Engineer: The target is a DUF4279 domain-containing protein from Leptonema, possibly just one domain of it.

Target sequence: MSESTGWAVFLIQGRNLSTEQLESALHMKPDFLREGRDGMRHWQLNSRLSGRHSINEHVEDLLKRLLPVRKAVRSLPAGLEARFICSVITRNISRGSFELPGNLLLLIGSLQCVLEVHFDVTED

Starting nanobody, numbered sequentially along the chain: EVQLVESGGGLVQAGGSLRLSCVASGISIELMSLAWYRQPPGNERDWVATINPNFKDEADSVKGRFTVSRDNAKNTLYLQMNSLEPEDTATYYCWDYIERIWGQGTLVTVSS

The predicted pose of the binder on its target:
């Protein structure tokens, strides 16, 4: 049986990202904070599930932490942008699919986040 | 400023080994989500291996022969390639899922 590897993160990025400001607004610390290109800072939450879970499960895991602070996510300071980054690698291109049910799409949209998907395949 | 630079490619006989390096600069590699991809001549870029804080995995075509790893002290991602076959001939790239950047690539040629 072919097996897909998947993971998801939630990312806030921007050049003027204040970790103190975000921690105060979101009442949480990031799982990972990094300095990216050209002074871009990345405030990242990782799904806590292993890569053997579906993308739906990864998104649900992130949403459990983000929905209680939806208002703050929708009201990020100017210059900051939020998104989900979902990565799917499947081992059977002729049968590969990626589905998000409508309720998850609605919840992601309610956060006013971009959904970015990386979909790659590997042949056995 | 984040950059990824691959090295370690070259010409090797079938059955041989190579270790590829991807050195990250401008950022700590420890918690990054990184991958190796390869592009055989005249073909599309194929996934080879991924490593992040929660797991690592290698493509089925290379599992058991290739191992992805990292060395946080050297800020370097590795791909150990053993039992190389002519089908492994490709330019190998490292990829950062968050910055969405590729390295420049390093060519591996496996002769029969």
């Amino acid at each position: 049986m072919s097996e897909s590897t998947g993971w998801a993160v939630f990312l806030i990025q921007g050049r003027n990202l204040s970790t103190e400001q975000l921690e105060s607004a979101l009442h949480m610390k990031p799982d990972f904070l990094r300095e990216g290109r050209d002074g871009m800072r990345h405030w990242q939450l990782n799904s806590r599930l292993s890569g053997r879970h579906s993308i739906n499960e990864h998104v649900e895991d992130l949403l459990k932490r983000l929905l209680p602070v939806r208002k703050a996510v929708r009201s990020l300071p100017a210059g900051l942008e939020a998104r989900f980054i979902c990565s799917v690698i499947t081992r059977n291109i002729s049968r590969g699919s990626f589905e998000l049910p409508g309720n998850l799409l609605l919840l992601i949209g309610s956060l006013q986040c971009v959904l970015e998907v990386h979909f790659d395949v590997t042949e056995d | 400023e984040v950059q990824l630079v691959e090295s370690g490619g070259g010409l090797v006989q079938a059955g041989g080994s190579l270790r590829l390096s991807c050195v990250a600069s401008g950022i700590s590699i420890e918690l990054m989500s990184l991958a190796w991809y390869r592009q055989p001549p005249g073909n599309e870029r194929d996934w080879v291996a991924t490593i992040n804080p929660n797991f690592k995995d290698e493509a089925d075509s290379v599992k058991g022969r290739f191992t992805v790893s990292r060395d946080n002290a050297k800020n370097t991602l590795y791909l150990q390639m053993n039992s190389l076959e002519p089908e492994d001939t490709a330019t190998y790239y490292c990829w950062d899922y968050i910055e969405r950047i590729w390295g420049q690539g390093t060519l591996v040629t496996v002769s029969s």

Analyst: The structures and effects discussed here are computed, not measured, and real binding may differ.

Engineer: What does W95→Q do in the nanobody's CDR3?

Analyst: Predicted affinity falls sharply. W95 only grazes target H118, and with glutamine the model cannot place the nanobody reliably. So light a contact hardly explains the loss; the large ring may instead support the loop's shape.

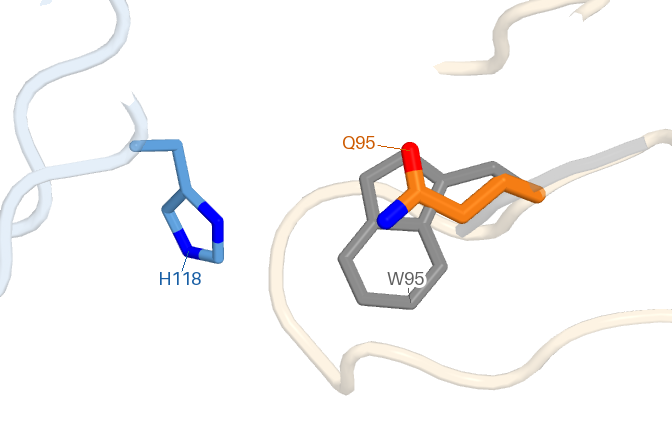
W95→Q overlaid on the earlier pose near H118, with the old side chain gray, the new one orange and target residues blue. Throughout, dashed lines are the polar contacts of just the one model drawn; the text follows the consensus of the predictions, so the two can differ.

Engineer: And R100→S, further along CDR3?

Analyst: The predicted effect is negative. R100 forms a salt bridge with target E116, though it also lies near the positive R83. Serine gives no dependable pose, suggesting that the arginine's reach and charge outweigh any repulsion.

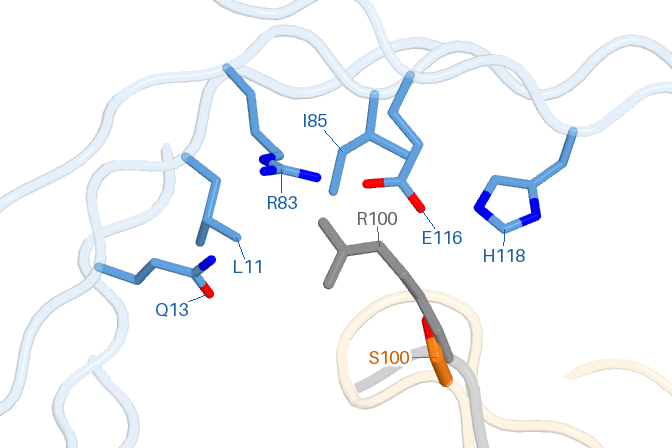
R100→S with target R83, E116 and H118.

Engineer: How about Y97→R in the same loop?

Analyst: It ranks lower. Y97 rests against target W7 and S87, while the arginine version has no clear binding position. A flexible, charged chain is probably a poor substitute for a flat ring beside tryptophan.

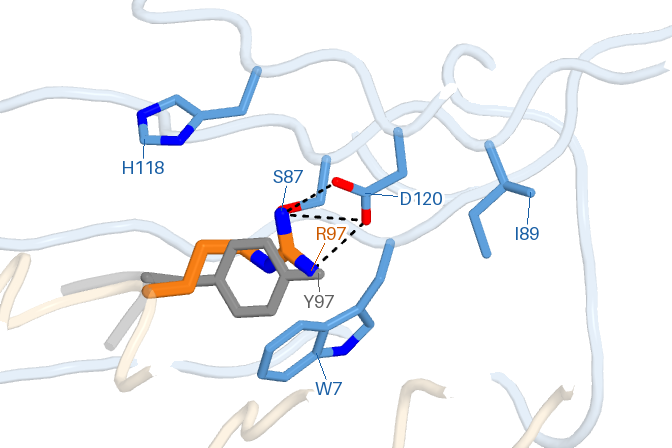
Y97→R with target W7, S87 and D120.

Engineer: What comes of D57→E in CDR2?

Analyst: Predicted affinity rises, making this the working design. The longer acid keeps the salt bridge to target R91 but gives up a hydrogen bond to T5. Nearby, binder N54 gains a backbone hydrogen bond with target G51, and binder F55 meets target I89. The extra reach may let the loop settle more comfortably.

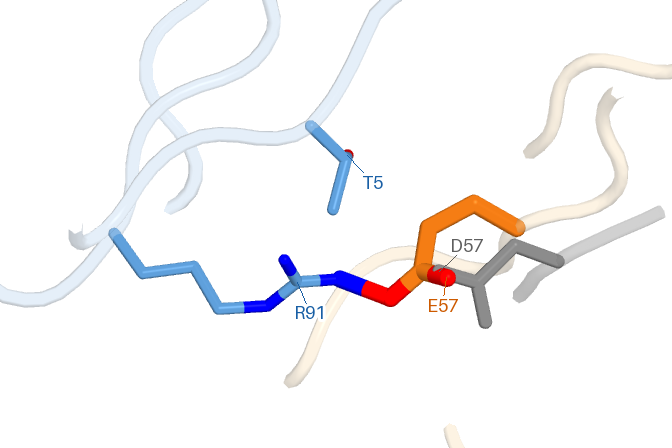
D57→E with target T5 and R91.

Engineer: With E57 in place, what about L31→Q in CDR1?

Analyst: The candidate is much less likely to bind, by the model. Both side chains lie against target F32, but binder N54 loses its bond to G51, and binder W47 and F55 lose contact with target D120 and G6. Here, a polar replacement seems to unsettle the wider interface.

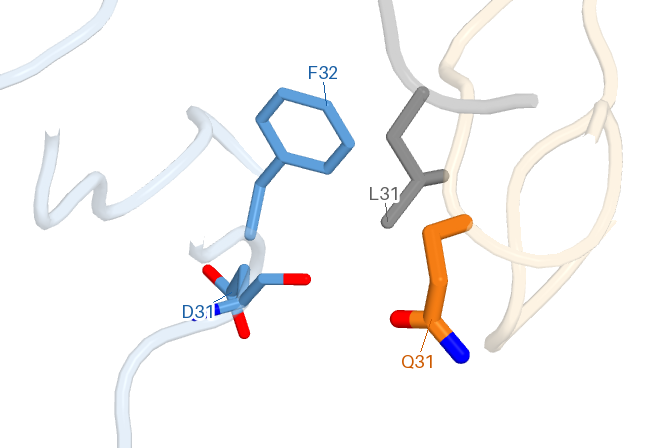
L31→Q with target D31 and F32.

Engineer: Suppose L31→V is paired with R100→Y?

Analyst: That is expected to reduce affinity greatly. No reliable pose emerges. The pair shortens the side chain facing target F32 and removes the charge that pairs with target E116, so either mutation could be responsible.

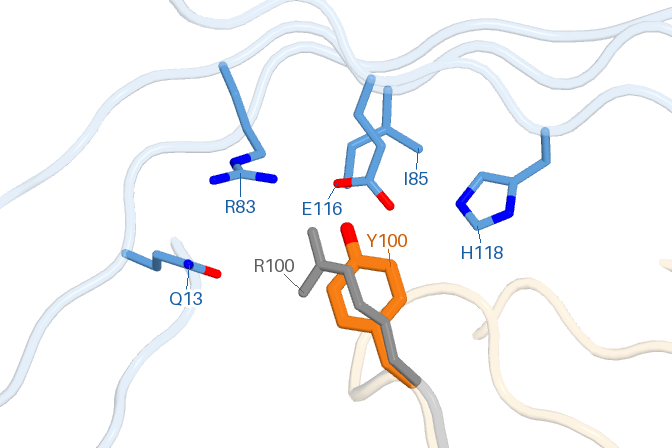
R100→Y overlaid on the earlier pose, with target R83, E116 and H118.

Engineer: How does N54→D fare in CDR2?

Analyst: Predicted affinity falls. Aspartate keeps the backbone bond with target G51 and touches L49, but loses the hydrogen bond to the backbone of S47. Binder E57 also loses its salt bridge to R91. Asparagine's side chain can donate a hydrogen bond and aspartate's cannot, which may matter along this target loop.

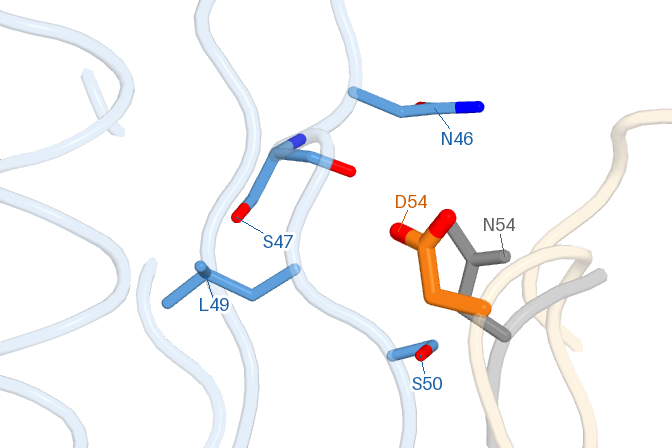
N54→D with target S47, L49 and S50.

Engineer: What happens with S33→P in CDR1?

Analyst: The predicted effect is positive, and P33 joins E57 in the working design. Like serine, proline sits against target W7. Binder L31 gains a backbone hydrogen bond to target N46, and binder F55 and E57 engage target R52, although F55 leaves W7 and N54 loses its S47 bond. Proline may hold CDR1 in a useful shape while offering W7 a nonpolar surface.

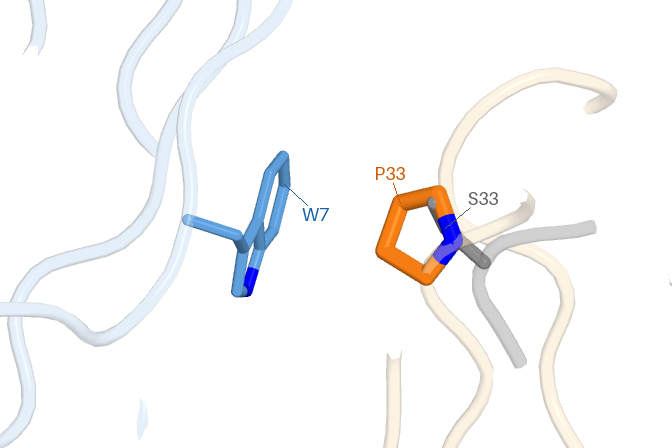
S33→P with target W7.

Engineer: And I27→V in CDR1 together with I101→V in CDR3?

Analyst: This ranks far lower. The valines still touch target R34 and R37 respectively, as the isoleucines do, while binder F55 and E57 lose target R52. Smaller side chains may fit less snugly, but the contacts do not readily explain so large a drop.

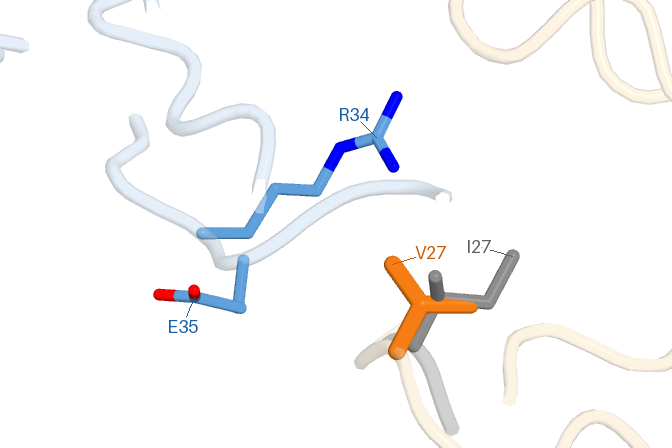
I27→V with target R34 and E35.

Engineer: What about E57→D with A59→I, both in CDR2?

Analyst: Predicted affinity is about unchanged, so the working design stays. Either acid pairs with target R52 and R91. A59 just brushes target T122, whereas isoleucine leans on D124, and binder W47 and D60 lose contacts with T122. The gains and losses may cancel.

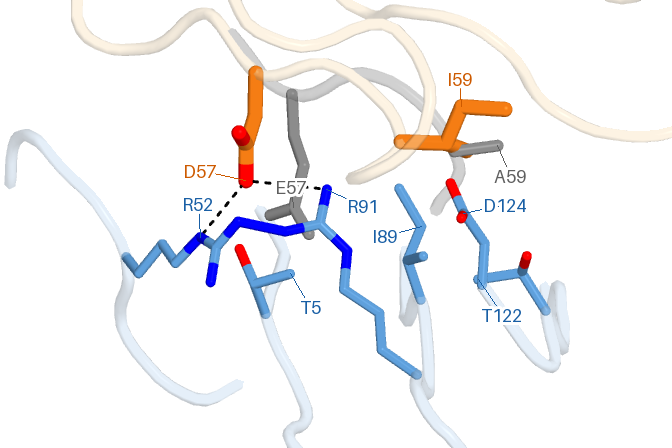
E57→D and A59→I with target R52, R91, T122 and D124.

Engineer: How do P53→Y and N54→E do in that loop?

Analyst: The predicted effect is strongly negative. Tyrosine, like proline, only skims target N46, adding a faint touch on S47. Glutamate stays against target S50 but lacks the backbone bond with G51. Losing proline's rigidity or adding charge could each disturb this turn.

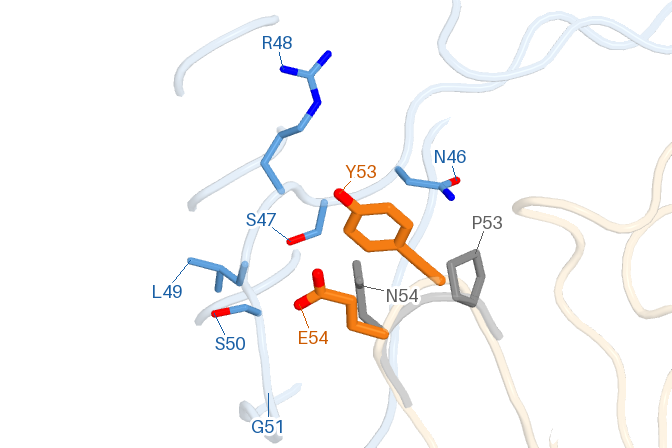
P53→Y and N54→E with target N46, S47, S50 and G51.

Engineer: What of E30→M in CDR1 plus T50→R in CDR2?

Analyst: The pair is expected to reduce affinity. Position 30 hardly reaches target F32 either way. T50 lightly touches target W7 and D120, whereas arginine hydrogen-bonds to T5 and S87 and lies against W7 and I89. However, binder N54 loses G51, and F55 loses G6 and R52. The added bulk may displace CDR2, though neither mutation is isolated.

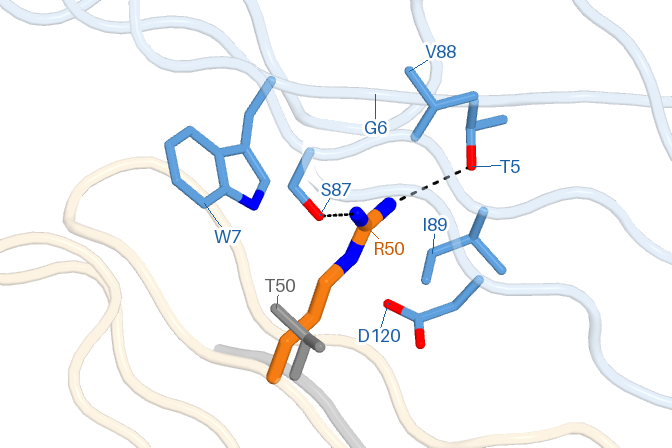
T50→R with target T5, W7, S87 and I89.

Engineer: And L31→V combined with N54→D?

Analyst: Binding becomes far less likely, by the model, which finds no trustworthy pose. In the working design, L31 rests on target F32 and bonds through its backbone to Q44 and N46, while N54 holds S50 and G51. Both footholds are altered at once, so the blame cannot be divided.

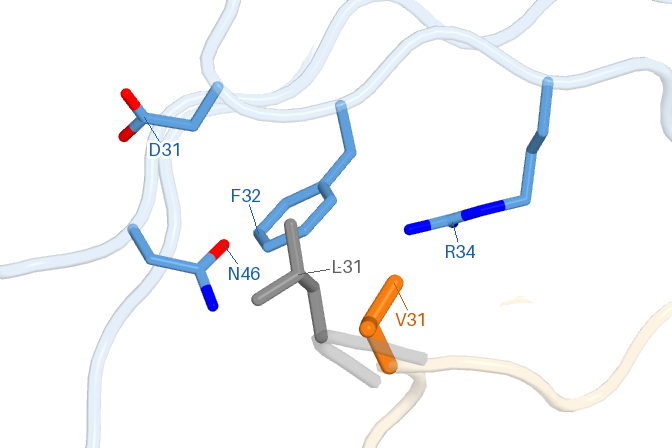
L31→V with target F32, R34 and N46.

Engineer: What does N54→D do alone, now that P33 is present?

Analyst: Predicted affinity drops steeply. Aspartate only grazes the target loop from S47 to G51, losing the close fit on S50 and the backbone bond with G51. This mutation could account for the previous result without the valine, and it suggests the site suits a neutral amide better than an acid.

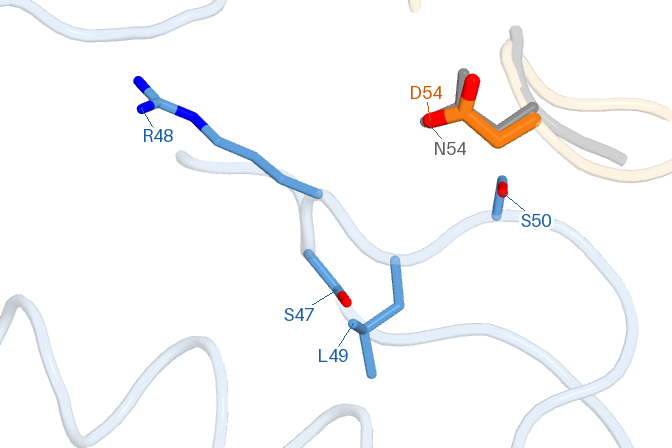
N54→D with target S47, R48, L49 and S50.

Engineer: How about L31→Q in CDR1 with E99→D in CDR3?

Analyst: This ranks higher, and both mutations enter the working design. Q31 keeps the contact with target F32 and the backbone bond to Q44, and it hydrogen-bonds to N46 in place of leucine's backbone bond. D99 barely reaches target H42, giving up E99's salt bridges to R34 and R37. Meanwhile, binder S28 and E30 gain backbone hydrogen bonds to R34, and E30 settles on F32.

The shorter acid may free R34 for CDR1. Since L31→Q alone ranks far lower in the earlier design, its value probably depends on D99, P33 or both, and neither new mutation earns sole credit.

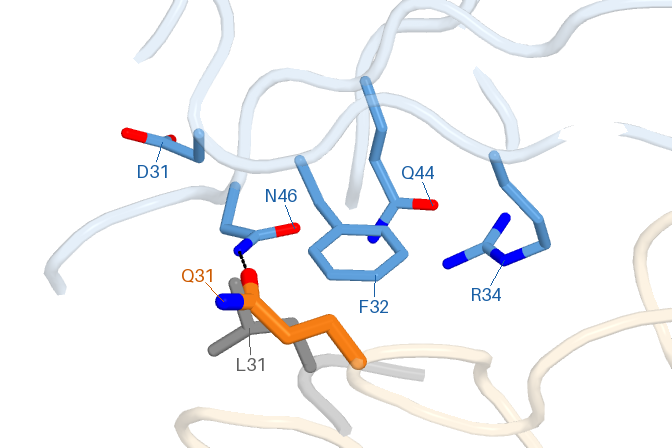
L31→Q with target F32, Q44 and N46.

Engineer: From there, what does S28→P do in CDR1?

Analyst: The predicted effect is negative. Proline lies against target F32 and R34 but loses serine's backbone hydrogen bond to R34, and binder Y97 loses its bond to target D120. Proline has no backbone NH and restricts the chain, either of which could spoil the pairing with this strand.

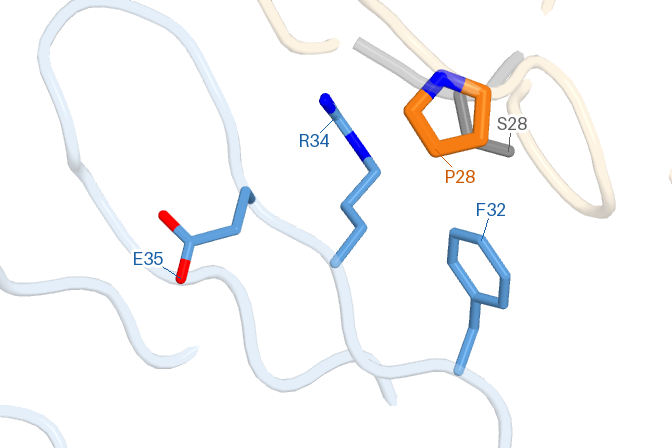
S28→P with target F32, R34 and E35.

Engineer: And Q31→I?

Analyst: It is expected to reduce affinity substantially. Isoleucine keeps target F32 and the backbone bond to Q44 but loses N46. Binder I27 and S28 also let go of target R34, and E30 leaves F32. Branching so close to the backbone may distort CDR1, which would also fit the valine candidates.

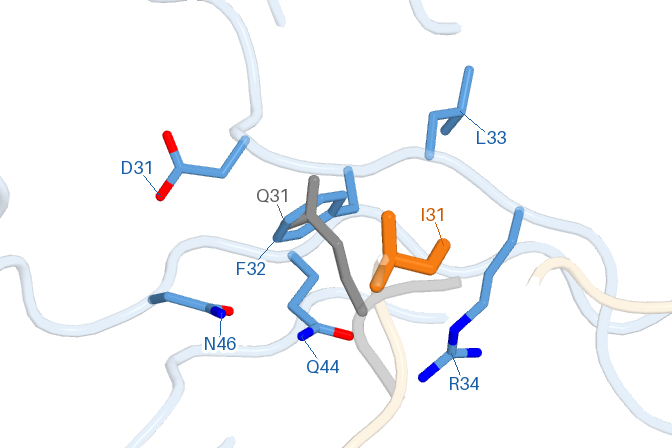
Q31→I with target F32, R34, Q44 and N46.

Engineer: What about P53→L and K56→I in CDR2?

Analyst: The candidate is less likely to bind, by the model. Leucine touches target N46 as proline does, and position 56 has no lasting target contact with either side chain. Binder N54 loses its bond to target S47, and S28 its bond to R34. A change in loop shape is plausible, but cannot be pinned on one mutation.

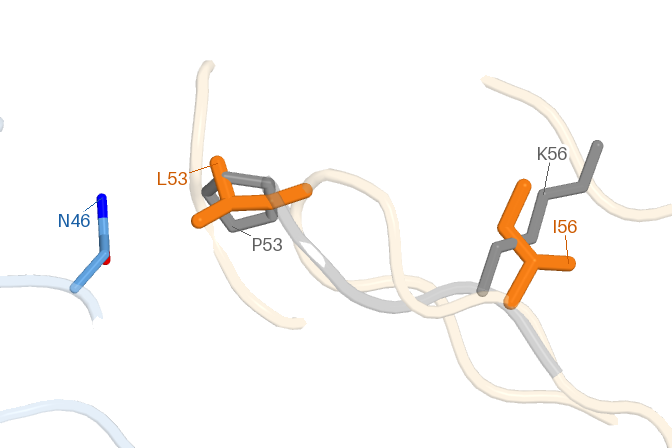
P53→L and K56→I with target N46.

Engineer: How does Q31→M compare?

Analyst: It ranks about level, so Q31 stays. Methionine lies against target F32 and N46, with backbone bonds to Q44 and N46. Binder S28 and E30 lose their bonds to R34, while binder Y37 and T50 gain bonds to target F119 and D120. A long chain without an early branch seems to matter more here than polarity.

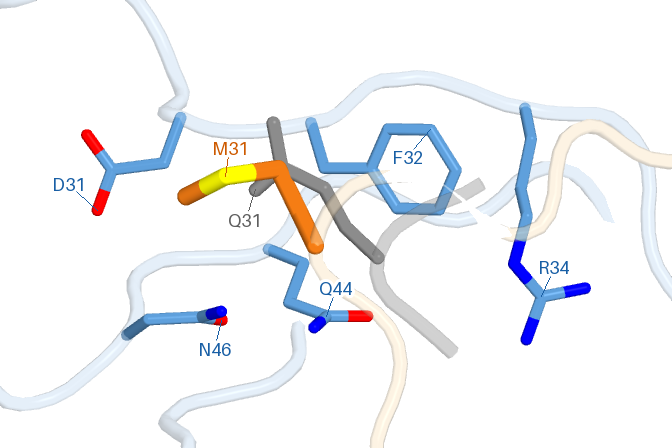
Q31→M with target F32, Q44 and N46.

Engineer: Which design is best overall?

Analyst: The one carrying L31→Q, S33→P, D57→E and E99→D. It ranks far higher than the start, and its predicted interface is confident.

Final sequence: EVQLVESGGGLVQAGGSLRLSCVASGISIEQMPLAWYRQPPGNERDWVATINPNFKEEADSVKGRFTVSRDNAKNTLYLQMNSLEPEDTATYYCWDYIDRIWGQGTLVTVSS

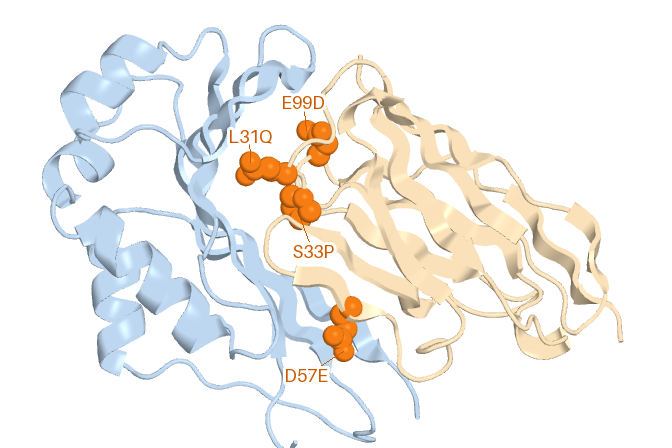
The final complex, with the target pale blue, the binder pale orange and side chains that differ from the start as orange spheres.

Engineer: So what does this target want from a binder?

Analyst: The predictions favor rings around target W7 and H118, supplied by binder P33, F55, W95 and Y97. Binder Y37 and Y97 hydrogen-bond to target D120, with W47 covering I89 and T122. In CDR1, they favor backbone bonds from positions 28 and 30 to target R34, and glutamine or methionine at 31 against F32 and N46, alongside P33 and D99. In CDR2, they favor neutral N54 along the target's S47 to G51 loop and an acid at 57 facing R91. Arginine is preferred at 100, although its E116 salt bridge is absent from the final model.

The predictions argue against acids at 54, proline at 28, isoleucine and possibly valine at 31, and replacing the rings at 95 or 97 with the polar side chains tried. Trimming I27 and I101 together, or adding bulk at 50 or 53, also looks unfavorable, though that evidence comes only from paired mutations.